# Fitting a nanobody to a charged surface of SUV3

A surface crowded with lysines and arginines, with acidic and hydrophobic side chains scattered among them, poses an awkward problem: a binder must cover the greasy spots while compensating every charge it takes out of water. This was the problem on DExH16 (SUV3), a mitochondrial RNA helicase from Arabidopsis thaliana. All structures and binding effects described here were computed rather than measured.

Target sequence: LVEDILKVTGDDVEVHTYERLSPLVPLKVPVSSVSSIKTGDCLVTFSRKDIYAYKKTIERAGKHLCSVVYGSLPPETRTAQATRFNDETNDFDVLVASDAIGMGLNLNISRIIFSTLQKYDGSETRDLTVSEIKQIAGRAGRFQSKFPIGEVTCLHKEDLPLLHSSLKSPSPILERAGLFPTFDLLS

Starting nanobody: DVQLVESGGGLVQPGGSLRLSCAASGFTFSEYDVGWFRQAPGKEREFIGAISWSGYDTYYAVSEKGRFTISRDNSKNTLYLQMNSLRPEDTAVYYCAAGEYSDTLGFEYDYWGQGTLVTVSS

Numbering runs sequentially along each chain, without an antibody scheme.

## Round 1: Y32W, E100Y and L105I

The starting nanobody could not be placed reliably on the target, so its Tyr32 in CDR1 and Glu100 and Leu105 in CDR3 had no assignable contacts. The variant carrying Y32W, E100Y and L105I was predicted to bind just as poorly. It also lacked a credible pose and was dropped.

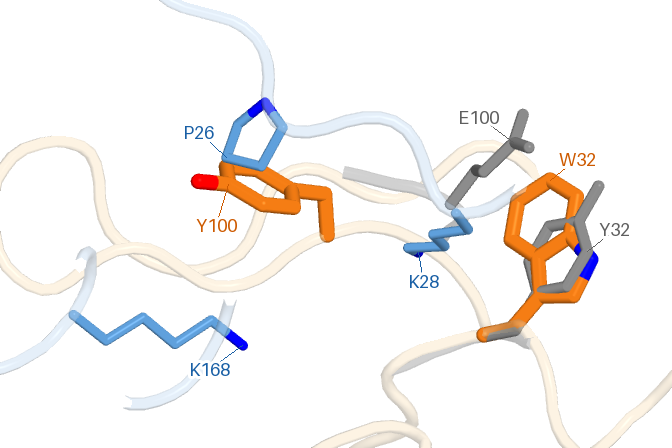
E100Y and Y32W, with the old binder laid onto the new pose, old side chains in gray, new ones in orange, and target Pro26, Lys28 and Lys168 in blue. Throughout, dashed lines are the polar contacts of just the one model drawn; the text goes by what most predictions agree on, which may be fewer bonds.

## Round 2: T104Y and G106D

These substitutions put a phenol and a carboxylate in place of CDR3's Thr104 and Gly106, neither with a known partner. With the starting design as the baseline, they left predicted affinity equally weak. The placement remained uncertain.

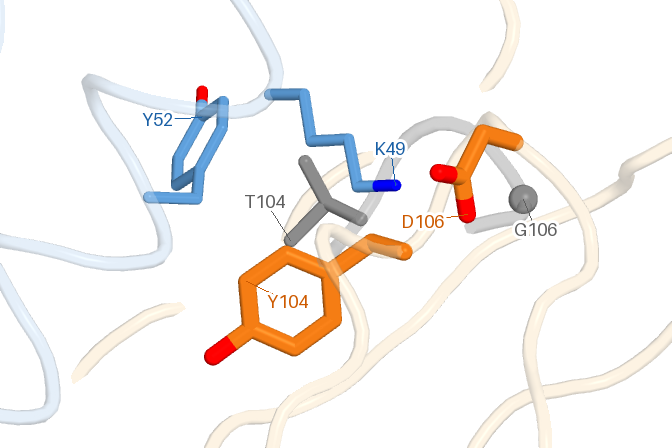
T104Y and G106D near target Lys49 and Tyr52, with the old binder laid onto the new pose.

## Round 3: Y59T, L105F and G106D

Again on the unplaced starting design, Y59T removed a ring from CDR2, while L105F and G106D added a ring and a charge to CDR3. For this variant, computed affinity stayed at the same poor level. No dependable interface emerged.

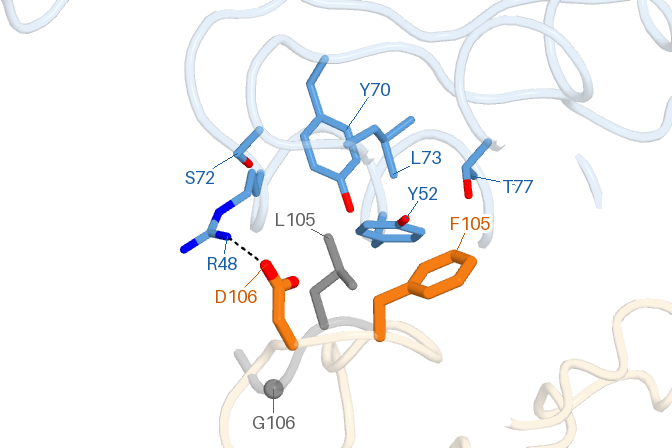
L105F and G106D with target Arg48, Tyr52, Tyr70, Ser72, Leu73 and Thr77.

## Round 4: T104W and G106D

Binder Thr104, still without a defined partner, became tryptophan alongside G106D. Modelled binding strength seemed level with the start. Even this larger ring did not settle the pose, and the starting design was retained.

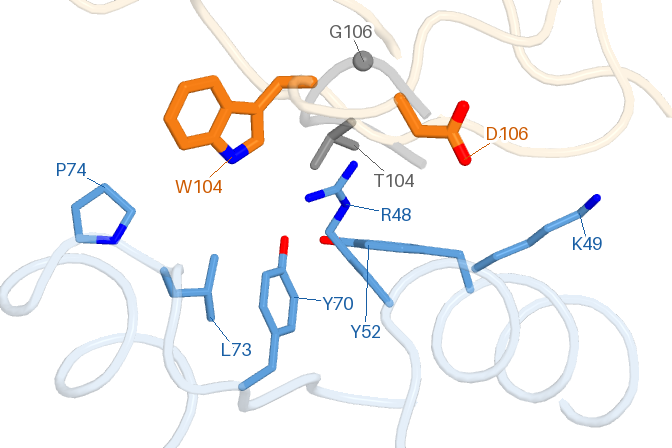
T104W and G106D with target Arg48, Lys49, Tyr52, Tyr70, Leu73 and Pro74.

## Round 5: Y59W, T104Y, G106D and Y109S

T104Y and G106D returned with Y59W in CDR2 and Y109S in CDR3, all at positions without established contacts. Given these substitutions, the nanobody was expected to bind far better, and it became the best design so far.

Binder Tyr104 nestled against target Tyr52, Val68, Leu73 and Gln81, with a backbone hydrogen bond to that tyrosine and a hydrogen bond to target Arg84. A phenol suits such a spot, offering a ring for burial and a polar tip. Binder Asp106 only grazed target Arg48, while Trp59 and Ser109 had no lasting partners. Yet round 2 implied that Y59W, Y109S or both were needed, perhaps to shape the loops.

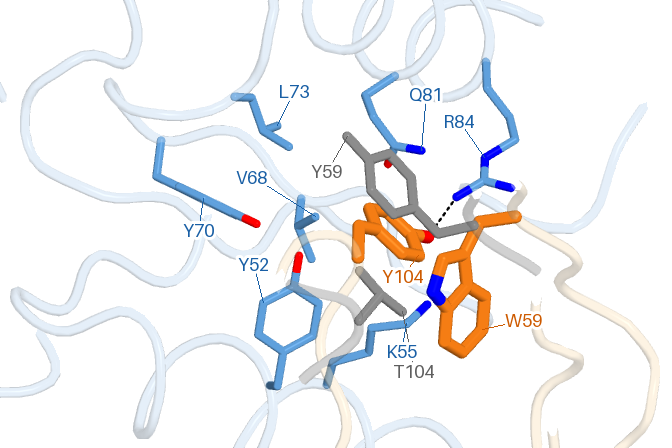
T104Y and Y59W with target Tyr52, Lys55, Val68, Tyr70, Leu73, Gln81 and Arg84.

## Round 6: D33E and Y111S

Neither Asp33 in CDR1 nor Tyr111 in CDR3 touched the target consistently. The variant with D33E and Y111S was predicted to bind far worse and was discarded. It no longer had a reliable pose. Direct contacts did not explain this, though Tyr111 may have supported CDR3 internally.

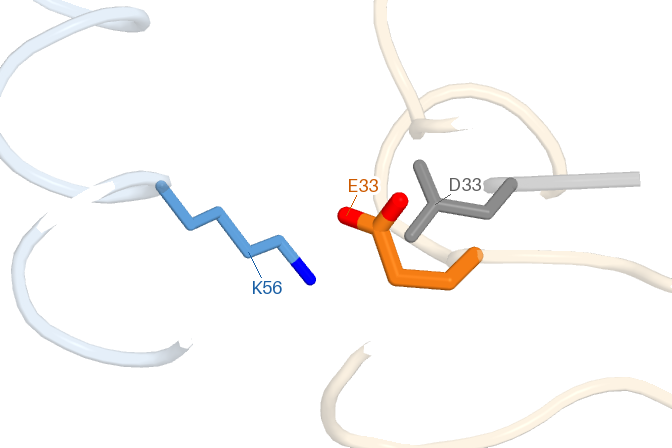
D33E beside target Lys56.

## Round 7: D33E

D33E alone lengthened the same noncontacting binder side chain by a methylene. Relative to the best design so far, it lowered predicted affinity.

Glu33 merely brushed target Lys56. Binder Tyr101 gained packing, but Tyr104 lost its hold on target Tyr52 and Val68, and binder Asp57 approached the like-charged target Glu59. The extra length apparently disturbed the wider fit. The steeper fall in round 6 suggested that Y111S had added its own cost.

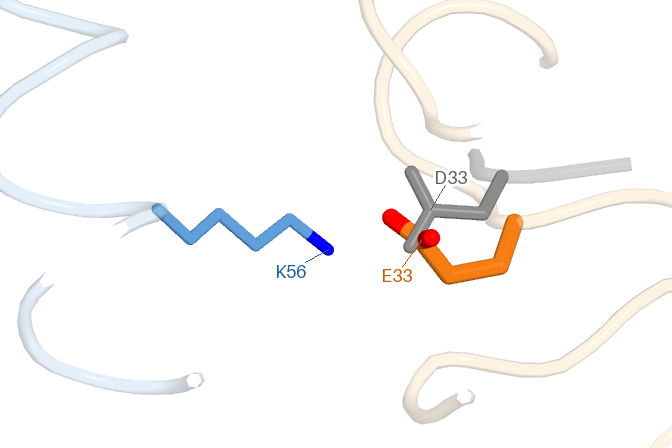
D33E and target Lys56.

## Round 8: Y56H and L105F

Tyr56 in CDR2 rested on target Leu65, while binder Leu105 lay across target Arg48, Tyr70, Ser72, Leu73 and Pro74. With Y56H and L105F, computed affinity probably declined, and neither was kept.

His56 still met Leu65, but Phe105 retained only Arg48 and Ser72, and neighboring Tyr104 lost much of its packing. A flat ring may have fitted this patch less well than branched leucine, although the substitutions were not separated.

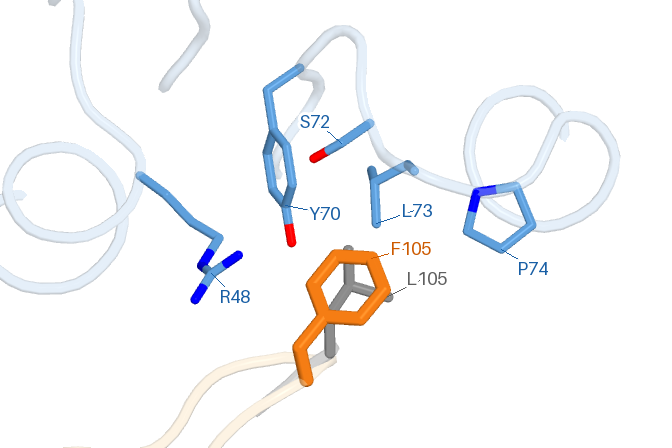
L105F against target Arg48, Tyr70, Ser72, Leu73 and Pro74.

## Round 9: S52Q and S54H

S52Q and S54H enlarged CDR2 serines that had no persistent target contacts. Predicted binding strength seemed about level with the best design so far, which stayed in place.

Binder Gln52 hydrogen-bonded to target Lys55, and His54 packed against and hydrogen-bonded to target Glu59. Meanwhile, binder Tyr104 let go of target Tyr52 and Val68, so gains in CDR2 were plausibly paid for in CDR3.

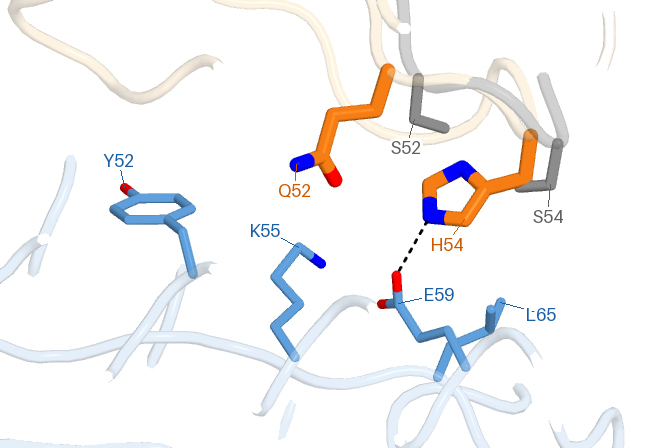
S54H and S52Q with target Tyr52, Lys55, Glu59 and Leu65.

## Round 10: Y56R and E108Q

Binder Tyr56 leaned on target Leu65, whereas Glu108 in CDR3 had no regular partner. Given Y56R and E108Q, the nanobody was expected to bind better, and both were carried forward.

Arg56 preserved the Leu65 contact, as arginine's aliphatic stem can, though binder Trp53 left target Lys56. The contacts offered no clear explanation. Both substitutions made the binder less negative, which might have helped near the target's acidic residues, but neither could be credited alone.

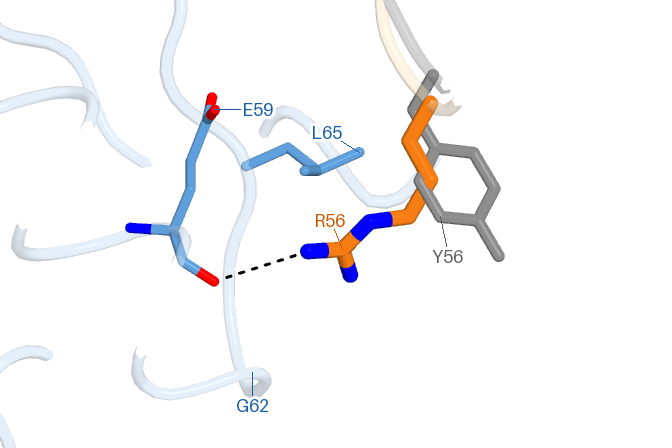
Y56R near target Glu59, Gly62 and Leu65.

## Round 11: R56H and S102P

Binder Arg56 lay against target Leu65, and Ser102 in CDR3 just reached target Tyr52. The variant with R56H and S102P was predicted to bind far worse.

His56 kept Leu65 and Pro102 packed against Tyr52, but the nanobody shifted. Its Glu100 and Tyr104 lost their backbone hydrogen bonds to target Lys56 and Tyr52, respectively. Proline's restricted backbone, the loss of arginine's charge, or both could have been responsible.

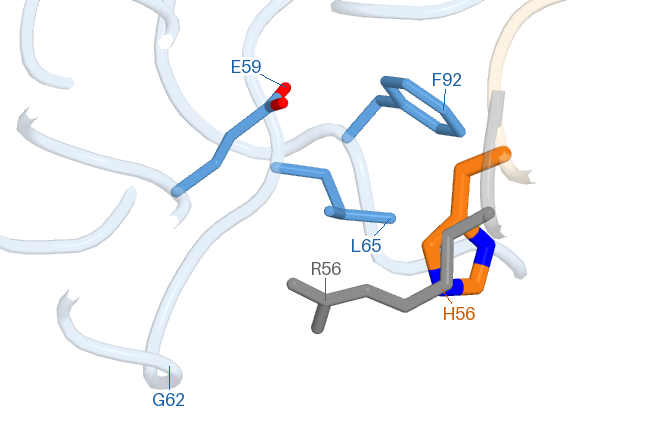
R56H near target Glu59, Gly62, Leu65 and Phe92.

## Round 12: S52Y

Binder Ser52, which made no stable target contact, became tyrosine. For this variant, modelled affinity improved slightly, making it the best design so far.

The new ring lay against target Lys55, with no other contact changes. It probably added a little buried surface along the lysine's methylenes without unsettling CDR3.

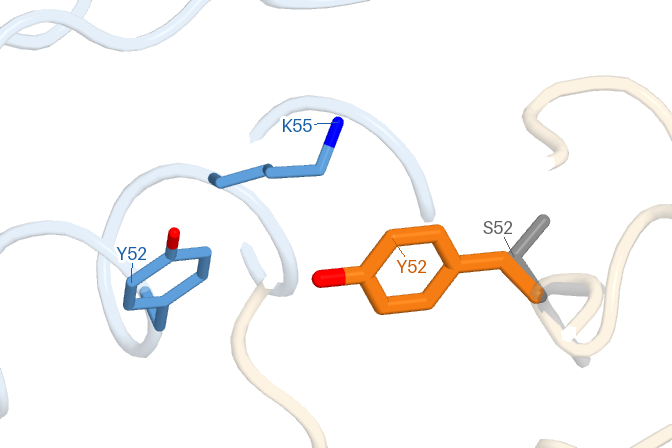
Binder substitution S52Y beside the target's Tyr52 and Lys55.

## Round 13: R56Y, D57Q and E100D

By now binder Arg56 both touched target Leu65 and formed a salt bridge with Asp91. Binder Asp57 paired with target Lys55 and Arg84 and touched Phe92, despite lying near Glu59, and binder Glu100 made a backbone hydrogen bond to target Lys56. Against this baseline, R56Y, D57Q and E100D sharply lowered predicted affinity.

No trustworthy pose remained. Neutralizing the salt-bridging residues was a plausible cause, though shortening Glu100 could also have contributed.

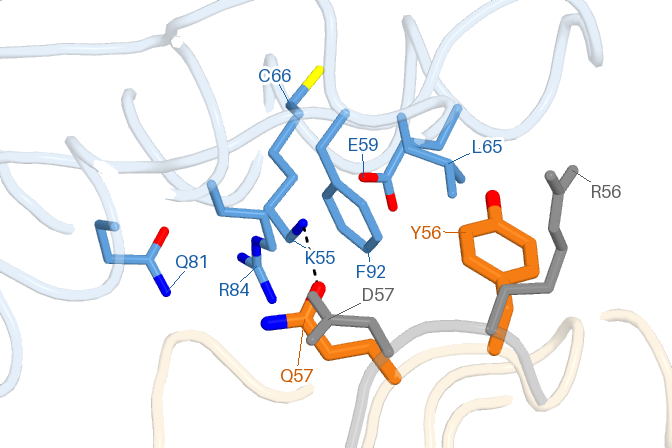
D57Q and R56Y with target Lys55, Glu59, Leu65, Cys66, Gln81, Arg84 and Phe92.

## Round 14: R56I

R56I alone replaced the binder arginine that reached target Leu65 and Asp91. Computed binding strength seemed far lower than for the best design so far.

Ile56 packed against target Leu65 and Phe92 but could not pair with Asp91, and binder Tyr104 lost its packing against target Tyr52. Hydrophobic contact apparently could not replace the charge, a reading consistent with the tyrosine and histidine variants at position 56.

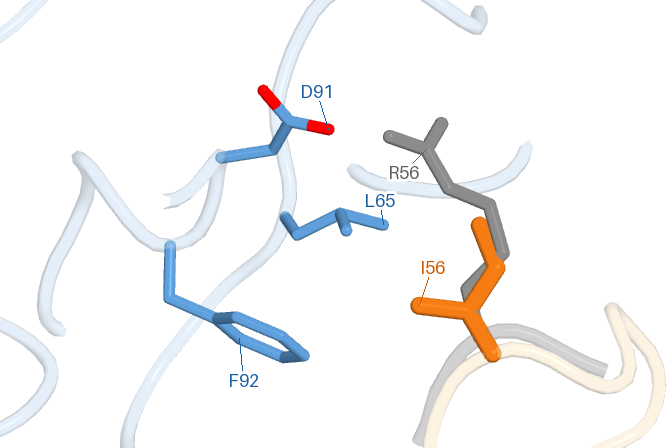
R56I with target Leu65, Asp91 and Phe92.

## Round 15: S30D, Y52E and S54H

Binder Tyr52 rested on target Lys55, while binder Ser30 and Ser54 had no steady partners. Given S30D, Y52E and S54H, the nanobody was expected to bind slightly worse, so they were not kept.

Asp30 remained unengaged. Glu52 formed a salt bridge with Lys55 but sat near target Glu59, while His54 hydrogen-bonded to Glu59 and packed against it and target Leu65. Repulsion and the cost of desolvating a carboxylate may have outweighed these gains.

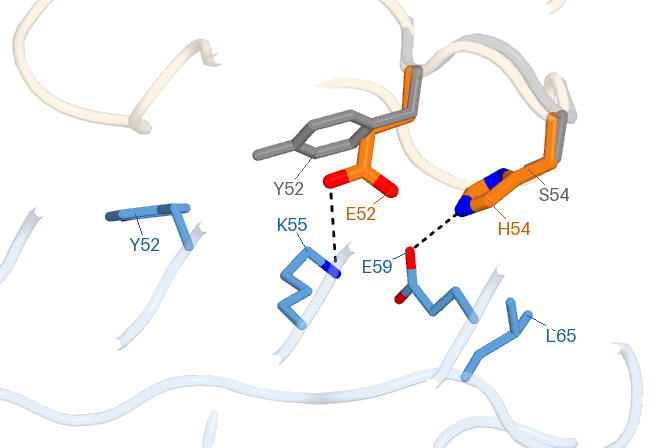
Y52E and S54H with target Tyr52, Lys55, Glu59 and Leu65.

## The resulting design

The best design overall came from round 12. It carried S52Y, Y56R, Y59W, T104Y, G106D, E108Q and Y109S, had a confidently modelled interface, and was predicted to bind far better than the start.

Final sequence: DVQLVESGGGLVQPGGSLRLSCAASGFTFSEYDVGWFRQAPGKEREFIGAIYWSGRDTWYAVSEKGRFTISRDNSKNTLYLQMNSLRPEDTAVYYCAAGEYSDYLDFQSDYWGQGTLVTVSS

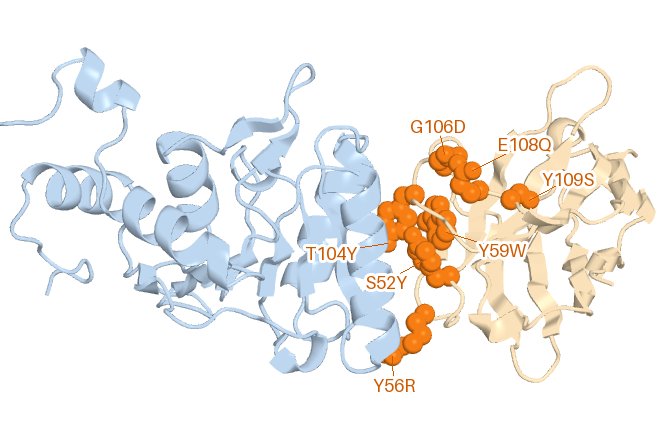
The whole final complex, with the target pale blue, the binder pale orange, and side chains that differ from the start as orange spheres.

## What this target wants from a binder

In CDR3, the predictions favored tyrosine at 104, packed against target Tyr52, Val68 and Gln81 and hydrogen-bonded to Arg84, and leucine at 105, covering target Arg48, Tyr70, Leu73 and Pro74. Binder Asp103 added a salt bridge to Arg48.

In CDR2, they favored locally matched charges: arginine at 56 for target Asp91, and aspartate at 57 for target Lys55 and Arg84. Aromatic rings filled out this side, with binder Tyr52 on target Lys55 and binder Trp53 on target Glu59 and Arg60. Backbone hydrogen bonds tied binder Glu31 and Glu100 to target Arg60 and Lys56.

The predictions argued against removing the charge at binder position 56 or lengthening Asp33. Pro102, Phe105, Ser111, Gln57 and Asp100 were suspect too, though tested only in combinations. New contacts brought no predicted gain when Tyr104 loosened its grip, and positions that did not touch the target were not always safe to change.